Scientist: The target is a nitrate/nitrite response regulator protein from Gammaproteobacteria, possibly just one domain: MQEKLKVLLIDDHPLMRRGIKQLIELEENFEVIADVGSGAEGISVALQTSPDLIILDLNMKGLSGLDTLRGLRAEEVDARIAILTVSDAKNDILL

The starting antibody Fv has a heavy chain (HC) and a light chain (LC), each numbered sequentially: VH: QVQLLQSGAELVRPGSSVKISCKASGYSFTSHFMHWVKQRPGQGLEWIGQIDPKRGRTHYNGNFRDKATLTADKSSSTAYMHLSSLTSEDSAVYFCARFNAPQLAFDYWGQGTLVTVSA VL: DIQMTQSPASLSVSVGETVTITCRASENIGIYLIWYQQKQGKSPQLLVYAADNLADGVPSRFSGSGSGTQYSLKINSLQSEDFGSYYCQHKKTVNTTFGAGTKLEIK

In silico complex, binder last:
Amino acid sequence: MQEKLKVLLIDDHPLMRRGIKQLIELEENFEVIADVGSGAEGISVALQTSPDLIILDLNMKGLSGLDTLRGLRAEEVDARIAILTVSDAKNDILL
Amino acid sequence: QVQLLQSGAELVRPGSSVKISCKASGYSFTSHFMHWVKQRPGQGLEWIGQIDPKRGRTHYNGNFRDKATLTADKSSSTAYMHLSSLTSEDSAVYFCARFNAPQLAFDYWGQGTLVTVSA
Amino acid sequence: DIQMTQSPASLSVSVGETVTITCRASENIGIYLIWYQQKQGKSPQLLVYAADNLADGVPSRFSGSGSGTQYSLKINSLQSEDFGSYYCQHKKTVNTTFGAGTKLEIK
Repeated sequence: MQEKLKVLLIDDHPLMRRGIKQLIELEENFEVIADVGSGAEGISVALQTSPDLIILDLNMKGLSGLDTLRGLRAEEVDARIAILTVSDAKNDILL
Repeated sequence: QVQLLQSGAELVRPGSSVKISCKASGYSFTSHFMHWVKQRPGQGLEWIGQIDPKRGRTHYNGNFRDKATLTADKSSSTAYMHLSSLTSEDSAVYFCARFNAPQLAFDYWGQGTLVTVSA
Repeated sequence: DIQMTQSPASLSVSVGETVTITCRASENIGIYLIWYQQKQGKSPQLLVYAADNLADGVPSRFSGSGSGTQYSLKINSLQSEDFGSYYCQHKKTVNTTFGAGTKLEIK
């Protein structure tokens, strides 16, 4: 059978991360292999684990979601990146 | 059962090279990074590098950049480490170790391959 | 590079005693701290991951603790099979390092 898709979740809101993780794992095709609270951690974990999908919250304190996205691209991480935002749909970036 | 089976001991001369194999079984070879670790006799552990066997991408400890080359063969589920320009400092046991992403740790290790560099 | 300073380098103890091994990181490594056990002549085995989670099959007499830069491995009521070497490792970054190890010997 197909291996589960490996998901890295990057979001600086701990309760939001937990809720998103539970929703993703309702799909049997996905496994959240890591969830991290900062963009810097996210880039580091992505390089160590090579996830299939990264779910990235643009509204993070410190290193912004856009800076995290740029960092992932600069490191040539080839995961698909899905952007999550709850603050403003006009600023969504679809990948 | 996950198993990492390494090639046998090597006795080699200075200046030569050696290629160590690590055959994986009991899991999907491309689902986990493979790491390599050096242990000199009676000493601690030193990380050499990692390979993503699905993509072939590698990263090395700077001390090993000109010493070790990591490759992986998906068709045989085997990781390889090539050590070049051997000196007595390269005499050690070399381990392969499987990386478990959820734990961010090495959850299974090969049995080790002794390399002895002797004139 | 992140340095991992492990102490003590060796320790001679009796069965039934409680042992604490410490590991200091040169910078904050958060939860990215791992412990391995290596028995004489054997490969290392995963003991603790994410600072305080026991790997499958590890007896509950083992426990990990710590955060930031200071970490400990505790072994309660030491058993004869616990003698060997113990190593900490960080995985905060791709470039990873081990502590120098602690050799636990029977008194």

How does it sit?

Colleague: All structures and outcomes here are computed, not measured. The LC lies along the target helix bearing E41, S44, L47 and Q48. HC CDR3 rests against target I33 and T49, while HC CDR2 meets target S50, D52 and the E75–D78 stretch.

Scientist: What about HC F33Y with HC R57K? The phenylalanine lies against target Q48, T49 and S50, and the arginine hydrogen-bonds to the backbone of target E75 and E76.

Colleague: That variant scores below the starting design. The tyrosine loses target T49, and the lysine holds only E76. Either loss could matter.

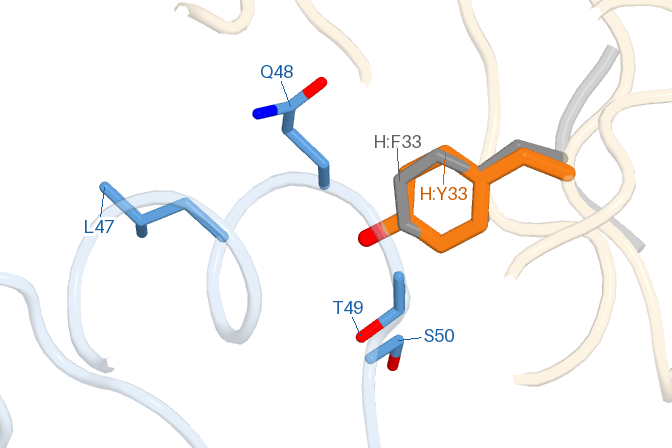
HC F33Y beside target L47, Q48, T49 and S50, with the old side chain gray, the new one orange and target residues blue. In every panel, a dashed line is a polar contact in that particular model; some don't hold up in repeat predictions, and the text doesn't count them.

Scientist: And LC Y32T, replacing a tyrosine that hydrogen-bonds to target E41?

Colleague: It is computed to be unfavorable. Threonine makes no lasting contact, probably because it is too short to reach the glutamate.

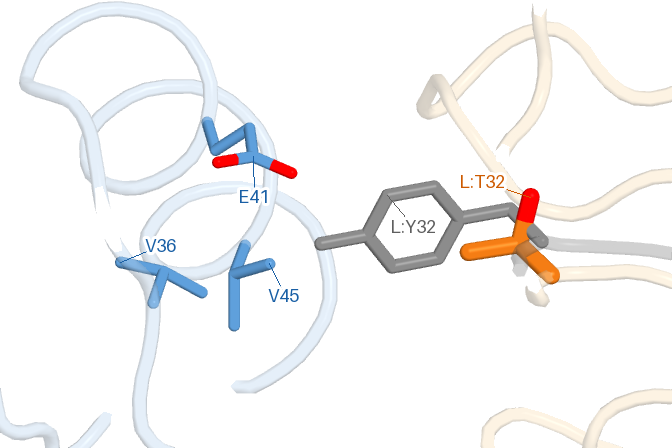
LC Y32T with target V36, E41 and V45.

Scientist: HC R55 forms a salt bridge with target D78 and a hydrogen bond with S50, while HC P102 touches target I33. What do HC R55L and HC P102D do?

Colleague: Together they are predicted to destabilize the complex. Leucine still touches target D78 but loses the polar interactions, and the aspartate lands near target E31. Both changes plausibly suit these acidic surroundings poorly.

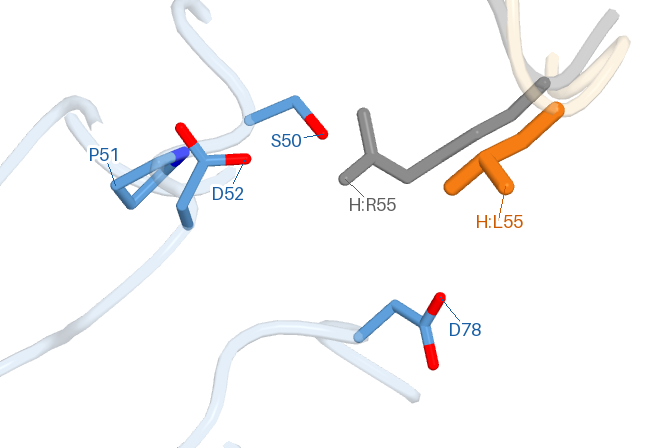
HC R55L with target S50, P51, D52 and D78.

Scientist: What about HC R57K alone, at the contact with the target's E75–E76 backbone?

Colleague: It is predicted to be tolerated, with no clear gain, so the starting design remains the parent sequence. Lysine still donates a hydrogen bond to target E75. That points to HC F33Y as the likelier liability in the earlier pair.

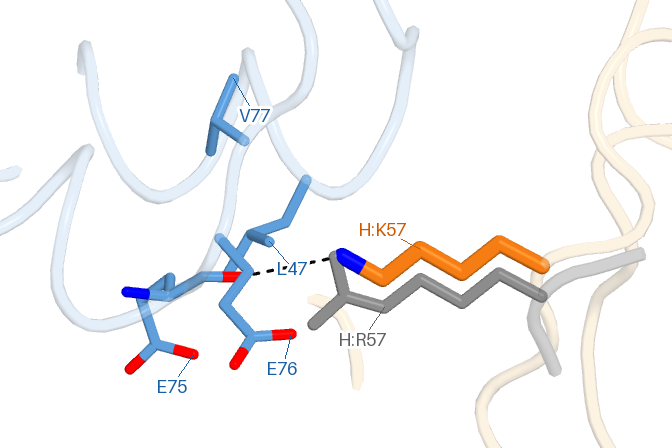
HC R57K with target L47, E75, E76 and V77.

Scientist: HC A101 nestles against target I33 and T49. How does HC A101D fare?

Colleague: This variant is predicted to bind more tightly and becomes the parent sequence. Aspartate keeps that packing and adds a salt bridge to target K6, which likely explains the gain.

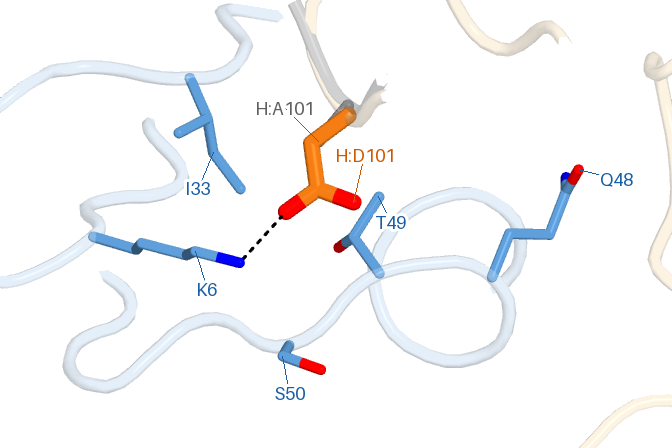
HC A101D with target K6, I33, Q48, T49 and S50.

Scientist: Suppose HC S31N joins HC R57K. The serine's backbone hydrogen-bonds to target K6, and the arginine binds the E75–E76 backbone.

Colleague: The pair is computed to be favorable, and both substitutions carry forward. Asparagine adds a side-chain hydrogen bond to target K6 and a backbone one to S50, while lysine holds E75. Since HC R57K alone was neutral, the asparagine is probably responsible.

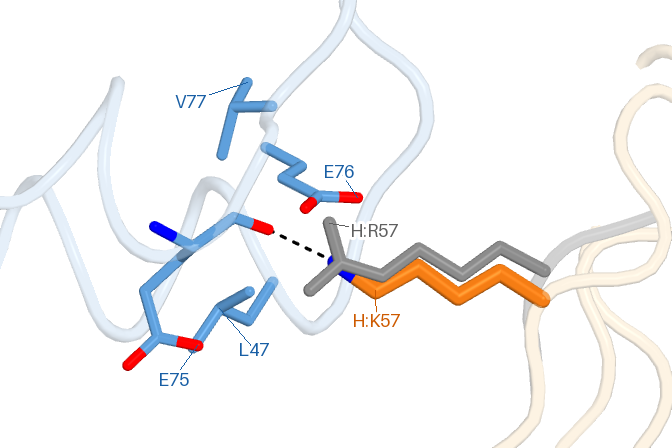
HC R57K with target L47, E75, E76 and V77.

Scientist: Consider HC K57R, HC D101S, HC L104F and LC K91R. In order, the old residues bind target E75's backbone, pair with K6, graze T49 and grip Q48.

Colleague: This scores far below the parent sequence. Serine forfeits the salt bridge, and HC N31 also lets go of target K6. Phenylalanine gains packing on target V45, Q48 and T49, and both arginines still form hydrogen bonds. Losing K6 is a plausible cause, though no substitution is isolated.

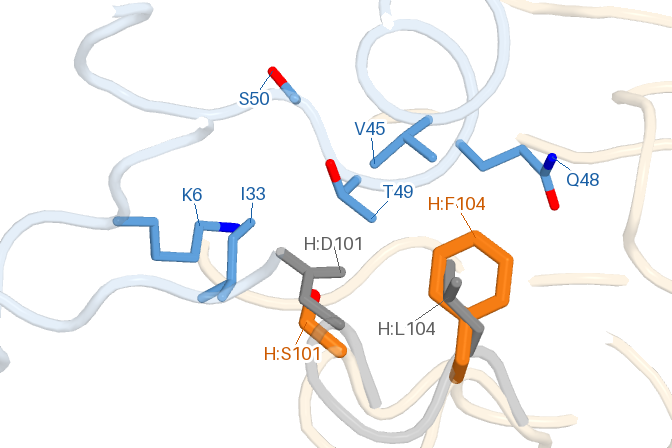
HC D101S and HC L104F with target K6, I33, V45, Q48, T49 and S50.

Scientist: What of HC S28H, HC H59Y, LC T93A and LC V94N? The serine hydrogen-bonds to target E3, the histidine brushes L47, the threonine skims S44 and Q48, and the valine presses on L47 and Q48.

Colleague: The set is predicted to be damaging. Alanine gains a backbone hydrogen bond to target S44, and tyrosine remains peripheral. However, the new histidine leaves target E3 and asparagine scarcely meets L47, losses that may outweigh the gain.

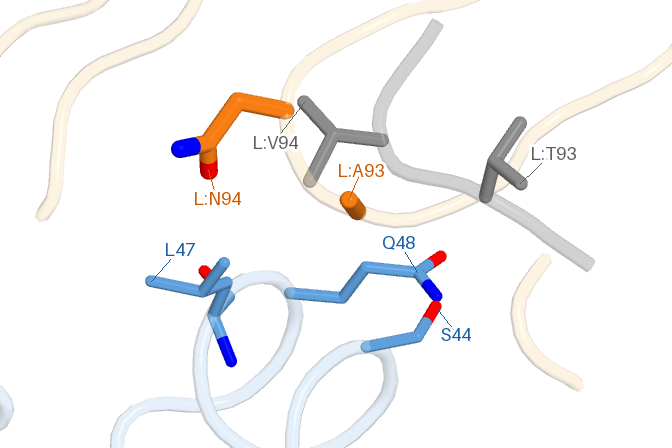
LC T93A and LC V94N with target S44, L47 and Q48.

Scientist: And LC K91L with LC T96S? The lysine holds target Q48 through both backbone and side chain, while the threonine has no persistent contact.

Colleague: Predicted binding is much weaker. Leucine retains only the backbone hydrogen bond, serine stays out of contact, and HC D101 loses its hydrogen bonds to target S50. Leucine's inability to offer Q48 a side-chain donor may contribute.

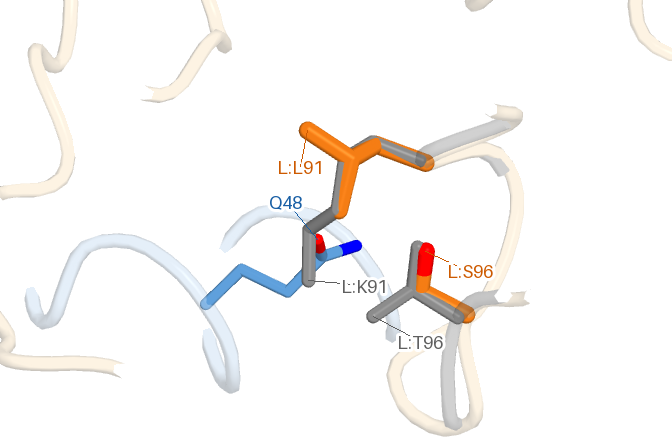
LC K91L and LC T96S with target Q48.

Scientist: Take HC F99Y, HC D101N, HC L104T and LC V94Y. The old residues respectively contact target Q48, pair with K6, graze T49 and cover L47 and Q48.

Colleague: They are computed to be strongly unfavorable. HC Y99 adds target T49, but LC Y94 loses Q48 and the threonine falls out of contact. Asparagine resembles aspartate without its charge, and the missing salt bridge to target K6 is again a suspect.

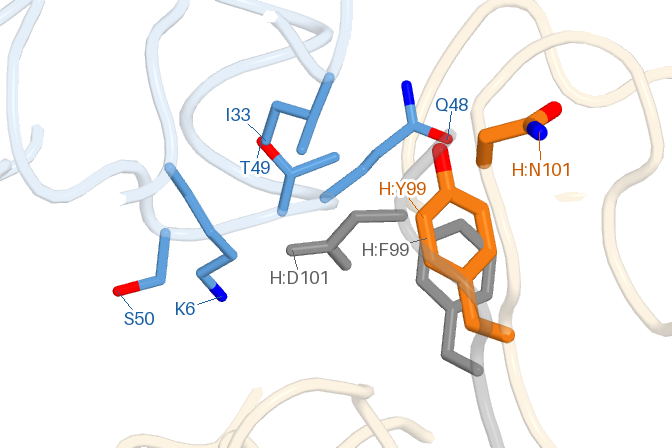
HC D101N and HC F99Y with target K6, I33, Q48, T49 and S50.

Scientist: How about HC S28T, HC F33N, HC F99L and LC K92Y? The serine hydrogen-bonds to target E3, both phenylalanines touch Q48, and the lysine's backbone binds S44 and Q48.

Colleague: This variant scores above the parent sequence and replaces it. HC N33 hydrogen-bonds to target S50 and the Q48 backbone. Threonine rests on target E3, leucine on T49, and tyrosine keeps the backbone bond to S44. HC R55 shifts its salt bridge from target D78 to D52, and HC N31 loses its side-chain bond to K6. A small polar residue may suit this polar patch better than a ring, but the credit cannot be divided.

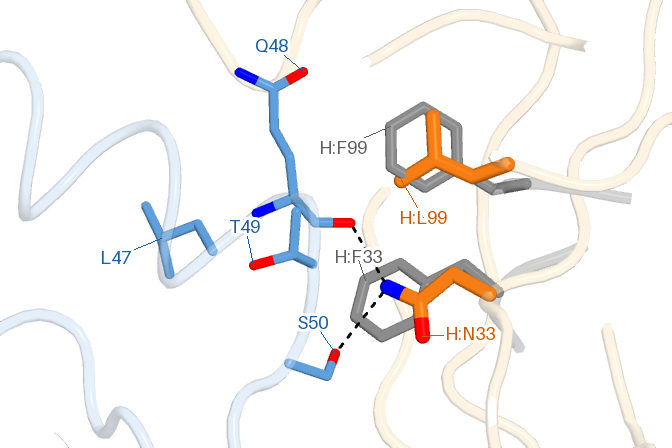
HC F33N and HC F99L with target L47, Q48, T49 and S50.

Scientist: HC L104 now leans on target Q48. What does HC L104H do?

Colleague: It scores level with the parent sequence, so leucine stays. Histidine touches target V45 and hydrogen-bonds to Q48, but LC K91 loses its packing on Q48, perhaps cancelling the benefit.

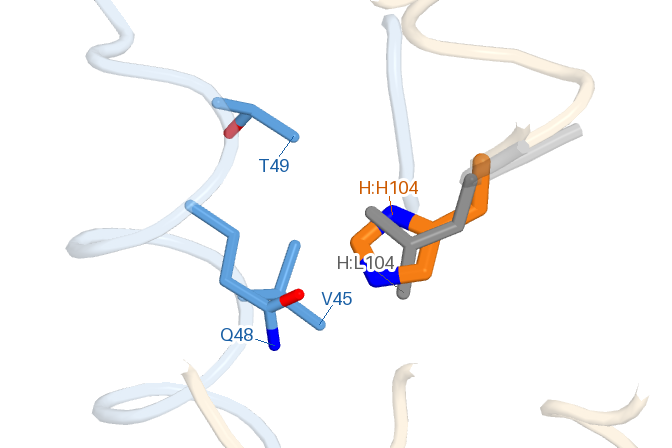
HC L104H with target V45, Q48 and T49.

Scientist: And LC Y32R, where tyrosine touches and hydrogen-bonds to target E41?

Colleague: The substitution is computed to be neutral and is not kept. Arginine forms a salt bridge with target E41. Unlike threonine, both long side chains reach it, which seems to matter more than charge.

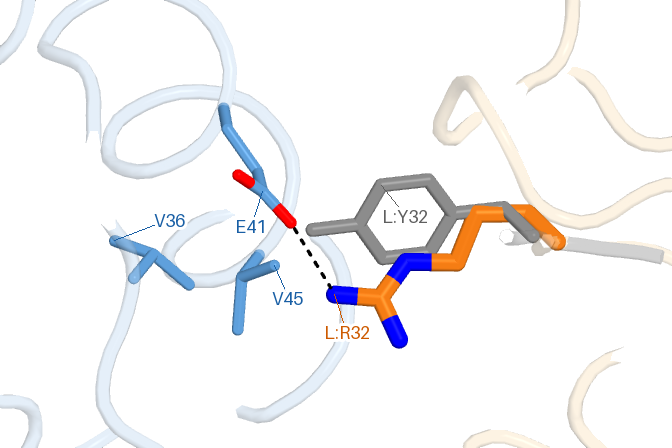
LC Y32R with target V36, E41 and V45.

Scientist: LC Y92 binds target S44 through its backbone. What happens with LC Y92L?

Colleague: Predicted binding hardly changes, and tyrosine remains. Leucine makes the same backbone bond, suggesting that the ring contributes little.

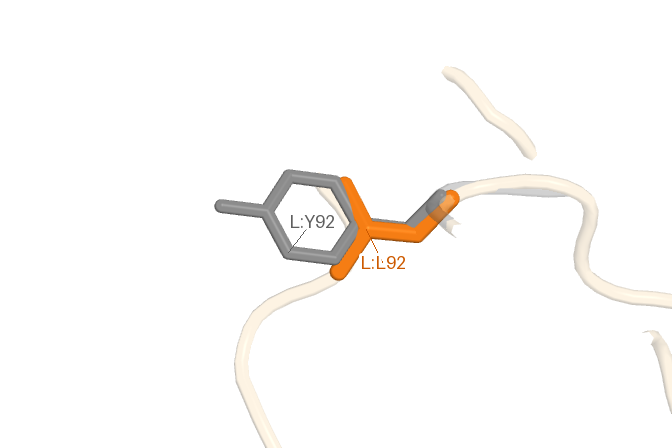
LC Y92L, with no target residue near enough to be drawn.

Scientist: What about HC H59Y alone, where histidine only brushes target L47?

Colleague: It is predicted to be tolerated but is not carried forward. Tyrosine settles against target L47 and hydrogen-bonds to the E75 backbone. The contacts do not explain why that brings no gain.

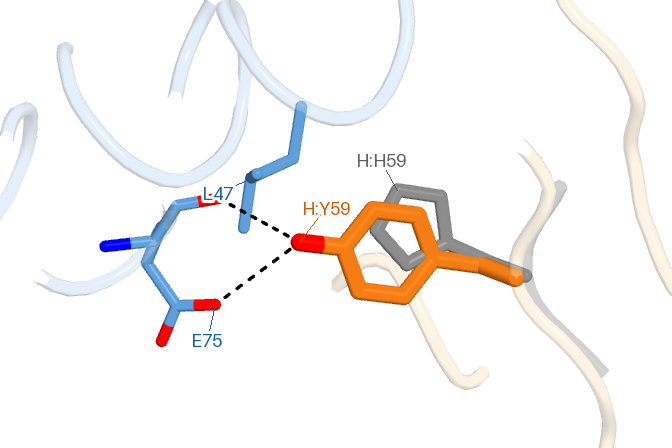
HC H59Y with target L47 and E75.

Scientist: And HC D101E, HC L104M, LC Y92G and LC V94T? The old residues respectively pair with target K6, touch Q48, bind S44 and cover L47 and Q48.

Colleague: The combination is predicted to destabilize the complex greatly. Glutamate keeps the salt bridge and methionine keeps its packing. Glycine's backbone bond moves to target Q48, threonine loses Q48, and HC N31 releases K6. The longer acid or the flexible glycine might disturb the loops, so the salt bridge alone appears insufficient.

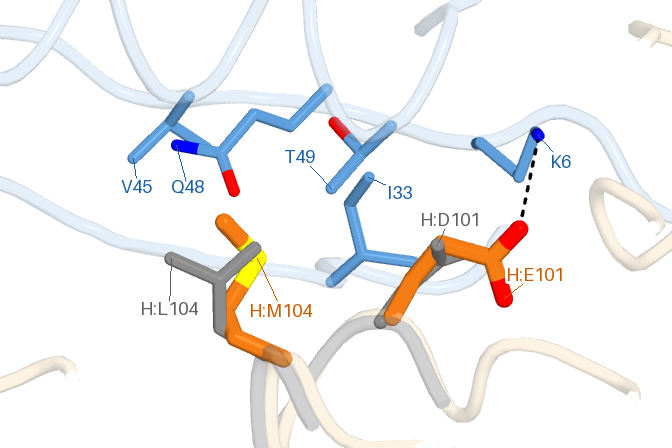
HC D101E and HC L104M with target K6, I33, V45, Q48 and T49.

Scientist: Which design comes out best overall?

Colleague: The one carrying HC S28T, S31N, F33N, R57K, F99L and A101D, plus LC K92Y. It scores far above the starting design, with a confidently predicted interface: VH: QVQLLQSGAELVRPGSSVKISCKASGYTFTNHNMHWVKQRPGQGLEWIGQIDPKRGKTHYNGNFRDKATLTADKSSSTAYMHLSSLTSEDSAVYFCARLNDPQLAFDYWGQGTLVTVSA VL: DIQMTQSPASLSVSVGETVTITCRASENIGIYLIWYQQKQGKSPQLLVYAADNLADGVPSRFSGSGSGTQYSLKINSLQSEDFGSYYCQHKYTVNTTFGAGTKLEIK

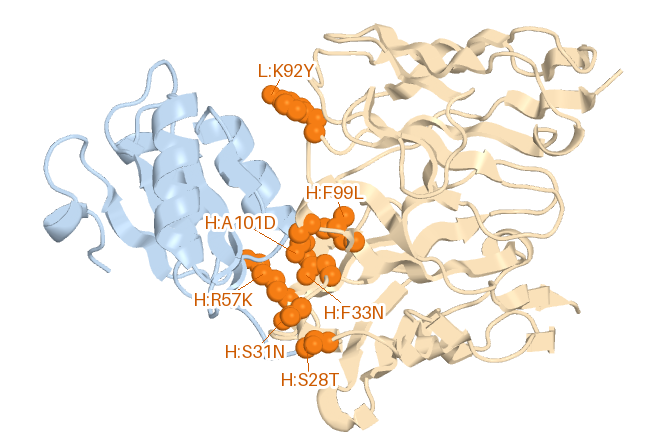
The final complex, with the target pale blue, the binder pale orange and side chains that differ from the start as orange spheres.

Scientist: So what does this target want from a binder?

Colleague: The predictions favor aspartate at HC 101 facing target K6, supported by asparagine at HC 31. Around target L47–S50, they favor hydrogen-bonding side chains at HC 33 and LC 91, with hydrophobic packing from HC L99 and LC V94, although the evidence comes from grouped substitutions. Target E41 prefers a long donor at LC 32, tyrosine or arginine. Basic residues at HC 54, 55 and 57 suit the target's acidic loops, while HC 59, HC 104 and LC 92 allow some latitude.

The predictions argue against a short side chain at LC 32. More tentatively, avoid tyrosine at HC 33, losing the charge at HC 101, an acid near target E31, and leucine at HC 55 or LC 91.